Binder edits against a leech caspase p20 domain protein

The target was the caspase family p20 domain-containing protein from Helobdella robusta.

Target sequence: SAYISETFKKLRFEVDIYEDLTTSELENVLLKYQRMDHSYYGAFVCCISSHGLYGDIVTKDGLIPILKITDFFSDSACPSLKKKPKMFFIQCCQKGC

Starting binder: QTKMILAILKPTEGNKDIAAALAERVKKYKGPGIKVEYDPEKNIIRVRLPDDEDDDDDDEDVETLLAIFLEAFKKLLKKLQ

Predicted starting complex, target first:
């Protein structure tokens, strides 16, 4: 993880890393970033690696839909990111469900 | 375990152009096990990356996700030069 963080920083990204969040904690992180003023930033990138189900991410204590996560940052939900690239890279295991 | 990496691209010389170029190439990217969806109404790009079912180490799962992203990103940067 330190290698990945340093690689993003070399590409001139600010990087925050969160691990083992509950659903509430994850939602609070999303709210924090949704409420930020992104006026001086050119993009938003979020990478998630977790176990998952069809369309959901498994948190420490439950599930959260992927669409709920990405909807925090739609042009309407986060105006300071309007017309800026918002990219979500999601790896979730969907074992024989 | 869930590991979430939030990356905010700082505006510097060239970074704005790189972000726009990356987004356009990601929307059109086709690779084995990679699914890209673009929602134009919300202006959101979602990329589903290959599942690493053979790996029980959570740190390796995160490294695999980011390695795939970084390789795509490095390839795009080379083409912009």
């Amino acid at each position: 993880s330190a290698y990945i963080s340093e690689t993003f920083k070399k590409l001139r990204f600010e990087v925050d890393i969160y691990e083992d969040l509950t659903t509430s904690e994850l939602e609070n992180v999303l709210l924090k970033y949704q409420r930020m003023d992104h006026s001086y930033y050119g993009a938003f990138v979020c990478c998630i690696s977790s176990h998952g189900l069809y369309g959901d991410i498994v948190t420490k204590d439950g599930l959260i839909p992927i669409l709920k996560i990405t909807d925090f940052f739609s042009d309407s939900a986060c105006p300071s990111l309007k017309k800026k690239p918002k990219m979500f890279f999601i790896q979730c295991c969907q074992k024989g469900c | 375990q869930t590991k979430m990496i939030l990356a905010i691209l700082k505006p510097t010389e060239g970074n704005k152009d790189i972000a726009a170029a990356l987004a356009e190439r990601v929307k059109k990217y086709k690779g084995p096990g990679i699914k890209v969806e673009y929602d134009p109404e919300k202006n959101i790009i979602r990329v589903r990356l290959p599942d690493d079912e053979d790996d029980d180490d959570d740190d390796e799962d995160v490294e695999t996700l980011l390695a795939i992203f970084l390789e795509a990103f490095k390839k795009l940067l080379k083409k912009l030069q």

All structures and rankings were computed predictions, and none was tested by experiment.

1. The binder mutant Gln1Tyr + Asn15Glu ranked worse than the start. Both original residues had only grazed the target. Tyr1 now lay against target His51 and Glu15 formed a salt bridge with target Arg12, but binder Leu66 lost target Cys47. That hydrophobic contact may have mattered more.

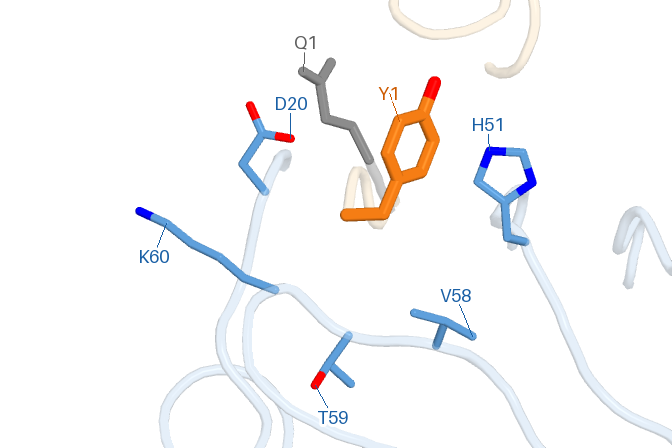
Gln1Tyr near target Asp20 and His51, with the old side chain gray, the new one orange and target residues blue. Dashes in these pictures mark polar contacts in a single prediction; the description keeps to bonds found in a majority of the models.

2. Glu13Gly + Leu65Ser ranked about level with the start. Loop position 13 stayed peripheral. In the binder's second helix, the small serine gave up leucine's contact with target Phe89, which suggested that this contact was dispensable.

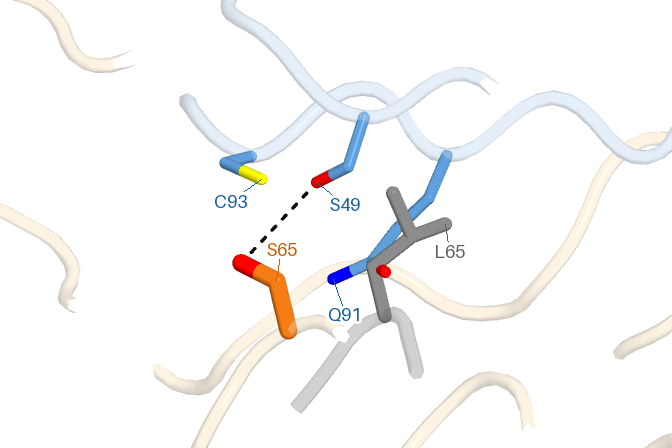
Leu65Ser in overlay, with target Ser49, Gln91 and Cys93.

3. Asp52His + Val62Ser also left the ranking essentially unchanged. Either residue at loop position 52 only brushed target Gln91. Val62, in the second helix, had touched target Ser49, whereas serine found no lasting partner, so valine had probably contributed little.

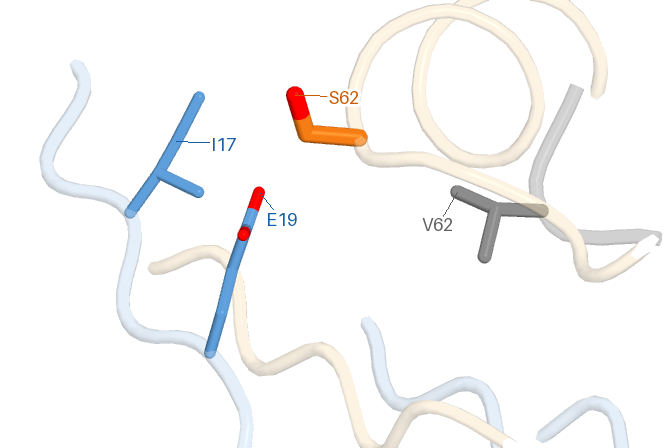
Val62Ser in overlay, with target Ile17 and Glu19.

4. Met4Phe + Ile44Val made no real difference, and the start remained the running best. In the binder's first strand, Phe4 kept target Leu26 and Ile48 but lost Val29, Cys46 and a backbone hydrogen bond with Tyr18. In the third strand, Val44 traded target Ser74 for Lys86.

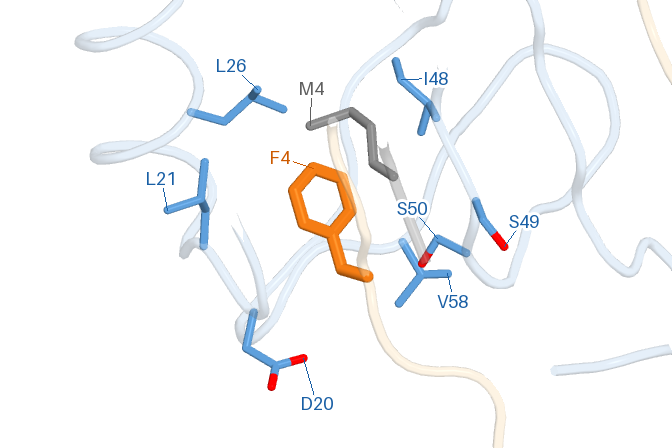
Met4Phe in overlay, with target Leu21, Leu26 and Ile48.

5. Leu6Ile + Pro11Arg ranked better and became the running best. Ile6 exchanged target Tyr18 for Phe44 while keeping Tyr33 and Cys46, and its beta-branched shape may have suited the first strand. In the following loop, Arg11 gained a backbone hydrogen bond with target Tyr40, despite lying near the like charge of target Lys84. Restoring the backbone NH that proline lacks could have helped, but neither edit was tested alone.

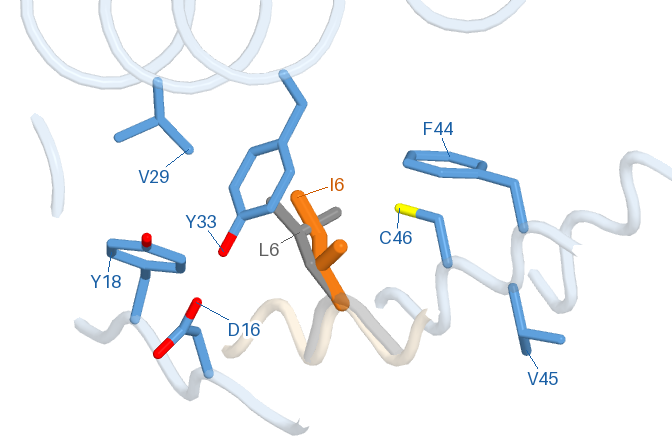
Leu6Ile among target Tyr18, Tyr33, Phe44 and Cys46.

6. Arg11Gln + Leu66Trp ranked worse than the new running best. The backbone bond from position 11 shifted from target Tyr40 to Gly42. In the second helix, Leu66 had nestled against target Ile4, Phe8 and Cys47, while tryptophan retained only Phe8, perhaps because its ring was too bulky.

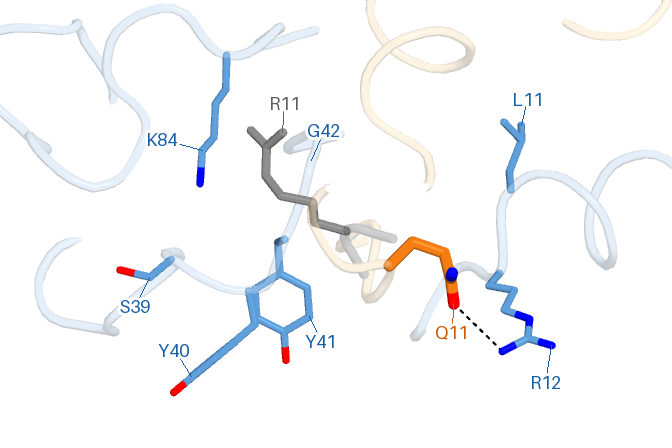
Arg11Gln near target Tyr40, Tyr41, Gly42 and Lys84.

7. With Ile8Arg + Val62Met the binder ranked better, and both edits joined Ile6 and Arg11 in the running best. On the first strand, Arg8 kept target Tyr41 and Phe44, reached Tyr33 and formed a salt bridge with Glu14. Its long stem and charged tip seemed to suit this aromatic patch beside an acid. Met62 settled against target Cys47, Phe89 and Ile90, where the shorter valine had scarcely reached the surface. Either edit, or both, could explain the gain.

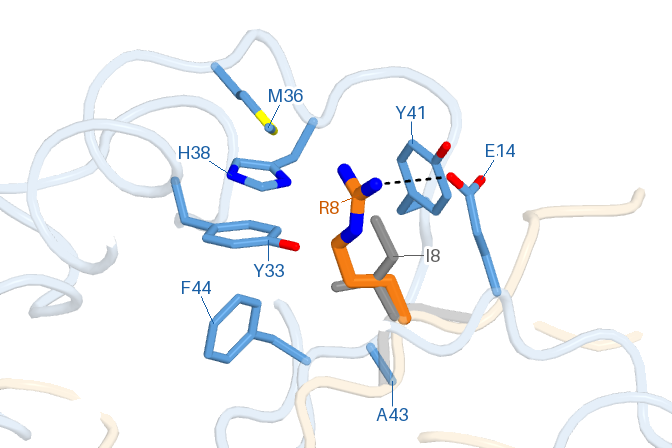
Ile8Arg with target Glu14, Tyr33, Tyr41 and Phe44.

8. Pro50Val + Leu70Met ranked worse. The loop at position 50 lost its backbone hydrogen bond to target Gln91. In the second helix, Met70 held target Thr7, Phe8 and Leu11 but let go of Ile4. Proline's rigidity and leucine's branching may each have fitted better.

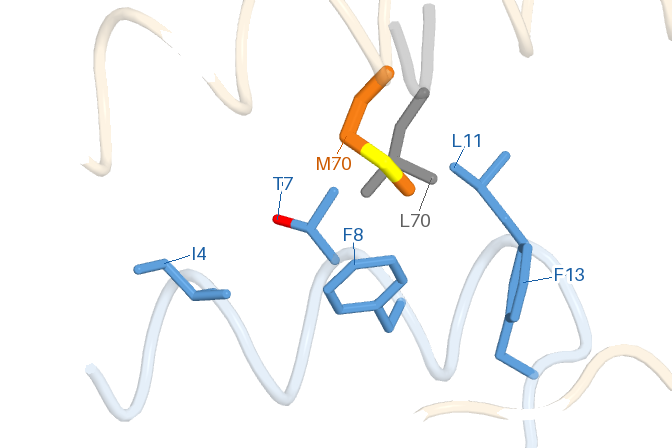
Leu70Met with target Ile4, Thr7, Phe8 and Leu11.

9. Two second-helix edits, Leu66Phe + Phe69Tyr, gave a worse ranking. Phe66 picked up target Tyr3 and Thr7 but left Cys47 and Phe89, while Tyr69 added target Met87. Like tryptophan earlier, phenylalanine at 66 seemed unable to span the target's helix and strands as leucine had.

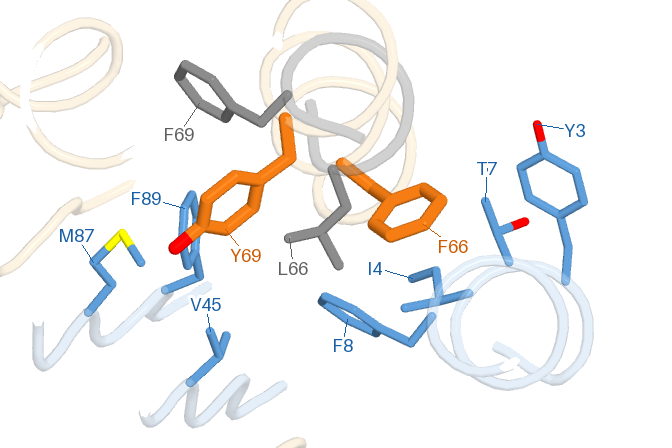
Leu66Phe + Phe69Tyr with target Tyr3, Phe8, Met87 and Phe89.

10. Gln1Pro + Thr2Leu roughly tied with the running best and was not kept. Pro1 rested on target Asp20. Leu2 lost threonine's hydrogen bonds to target Ser50 and Val58 but touched Thr59, so new packing may have offset the polar losses.

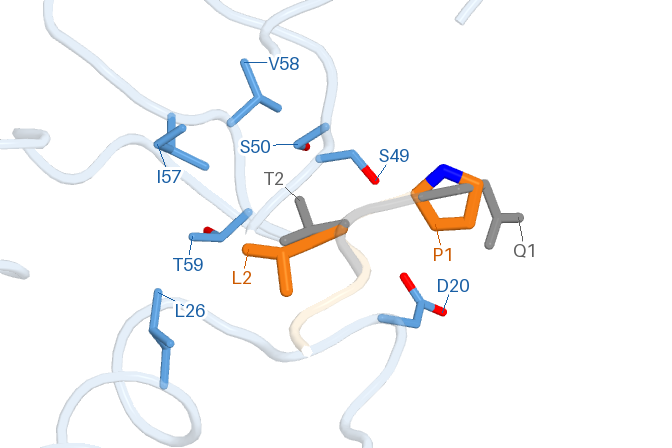
Gln1Pro + Thr2Leu near target Asp20, Ser50, Val58 and Thr59.

11. The mutant Asn15Leu + Ile45Leu ranked worse. Leu15, in the first helix, met target Gly42, while nearby binder Lys10 and Thr12 lost contacts with target Arg12, a possible cost. In the third strand, Leu45 preserved isoleucine's backbone bonds to target Lys86 and Phe88 and its contact with Met87.

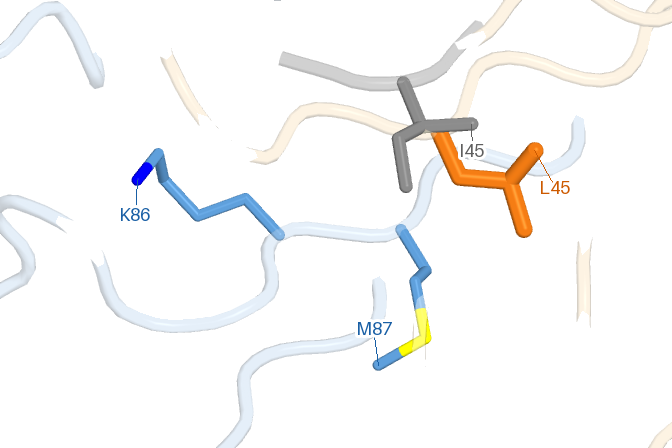
Ile45Leu beside target Lys86 and Met87.

12. Ala7Leu + Lys74Arg ranked worse too. On the first strand, Leu7 added packing against target Val15 and Val45, but in the second helix Arg74 lost target Leu11. Binder Met62 also parted from target Phe89, so extra bulk at 7 may have disturbed the surrounding fit.

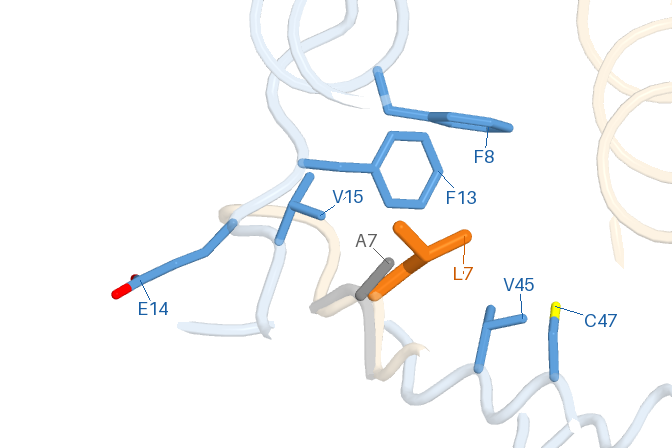
Ala7Leu among target Phe8, Phe13, Val15 and Val45.

13. The ranking worsened with Ile5Met + Ile45Leu. Met5 reached from the first strand to target Phe8, Val15, Ile17 and Cys47, and position 45 kept its partners. However, hydrogen bonds from binder Thr2 to target Val58 and from binder Arg11 to target Tyr40 disappeared. The added packing apparently did not compensate.

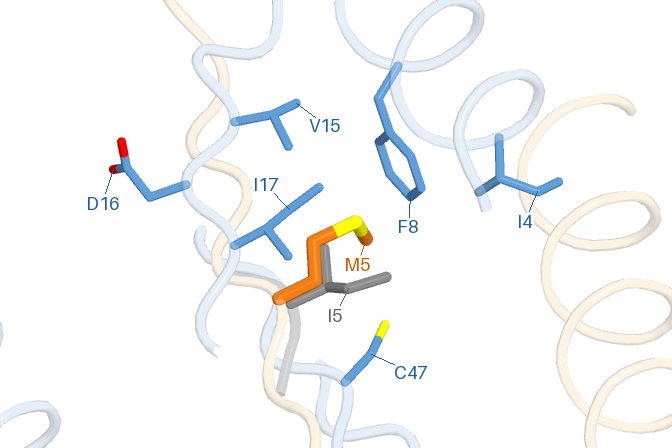
Ile5Met with target Phe8, Val15, Ile17 and Cys47.

14. Arg8Met + Leu49Ser ranked worse. Met8 kept the aromatic contacts and added target Met36, but could form no salt bridge with target Glu14. This fitted a role for charge at 8, although loop residue Ser49 also surrendered leucine's packing against target Gln91.

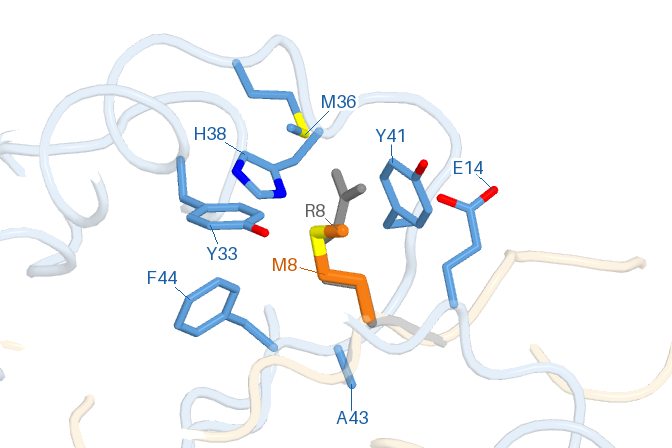
Arg8Met with target Glu14, Tyr33, Met36 and Phe44.

15. Asn15Glu + Phe73Ser ranked far worse. Glu15 again paired with target Arg12. In the second helix, Phe73 had covered target Leu11 and Phe13, and serine held neither. Since the first mutant also carried Glu15 and suffered less, uncovering this hydrophobic patch was the likelier cause.

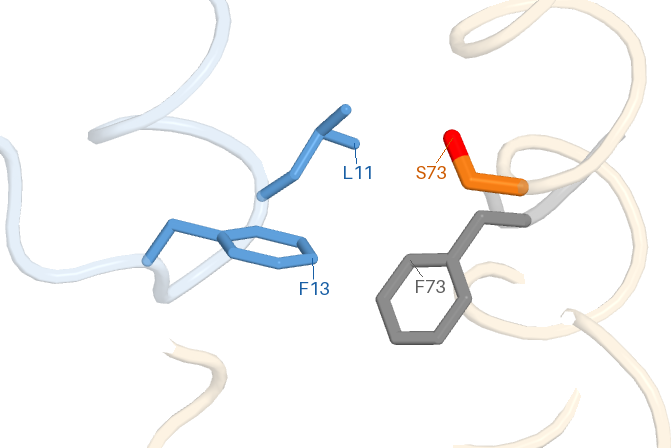
Phe73Ser beside target Leu11 and Phe13.

16. Ile45Leu + Asp58Ser likewise ranked far worse. Leu45 kept the same contacts, and Ser58, in the second helix, gained a backbone hydrogen bond to target Gln91, so the edited sites did not explain the drop. Elsewhere, binder Ala23 lost target Pro85 and binder Val26 lost target Met87 and Phe89, suggesting that the first helix had shifted.

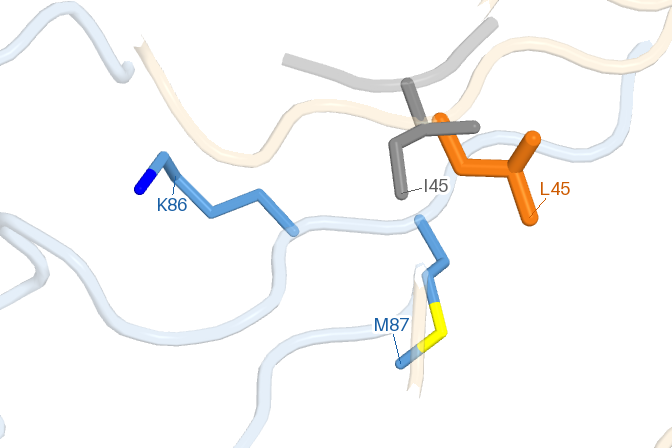
Ile45Leu with target Lys86 and Met87.

The best design overall was mutant 7, which carried Leu6Ile + Ile8Arg + Pro11Arg + Val62Met. It ranked far better than the start, and its interface was predicted with confidence.

Final binder: QTKMIIARLKRTEGNKDIAAALAERVKKYKGPGIKVEYDPEKNIIRVRLPDDEDDDDDDEDMETLLAIFLEAFKKLLKKLQ

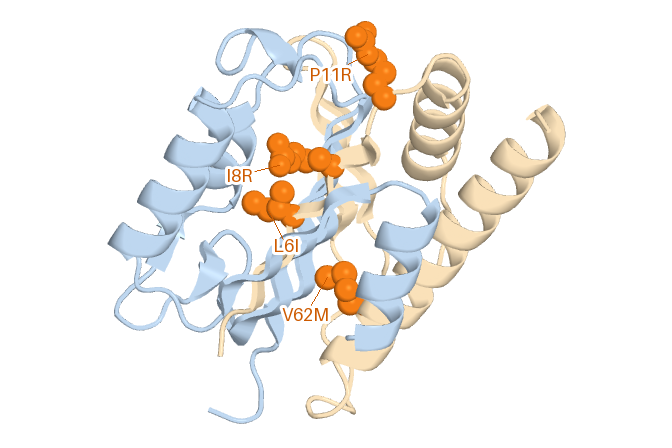
The final complex, with the target pale blue, the binder pale orange and side chains that differ from the start as orange spheres.

The predictions favored a binder that paired backbone to backbone with the target's strands, through binder residues 2 to 11 and 45 to 49. Along these stretches, the best design had beta-branched isoleucines at 5, 6 and 45, a small alanine at 7, arginine at 8 for target Glu14 and its aromatic neighbors, and arginine at 11 with its backbone bonded to target Tyr40. On the binder's second helix, the predictions favored a hydrophobic face: a long methionine at 62, leucines at 66 and 70, and phenylalanine at 73 over target Leu11 and Phe13.

They disfavored binders with aromatic rings at 66, serine at 73, valine for proline at 50, or leucine at 45, which appeared in three worse-ranking mutants despite unchanged contacts. Because edits came in pairs, each preference remained an inference. An extra salt bridge or more packing was often not enough when established contacts were lost elsewhere.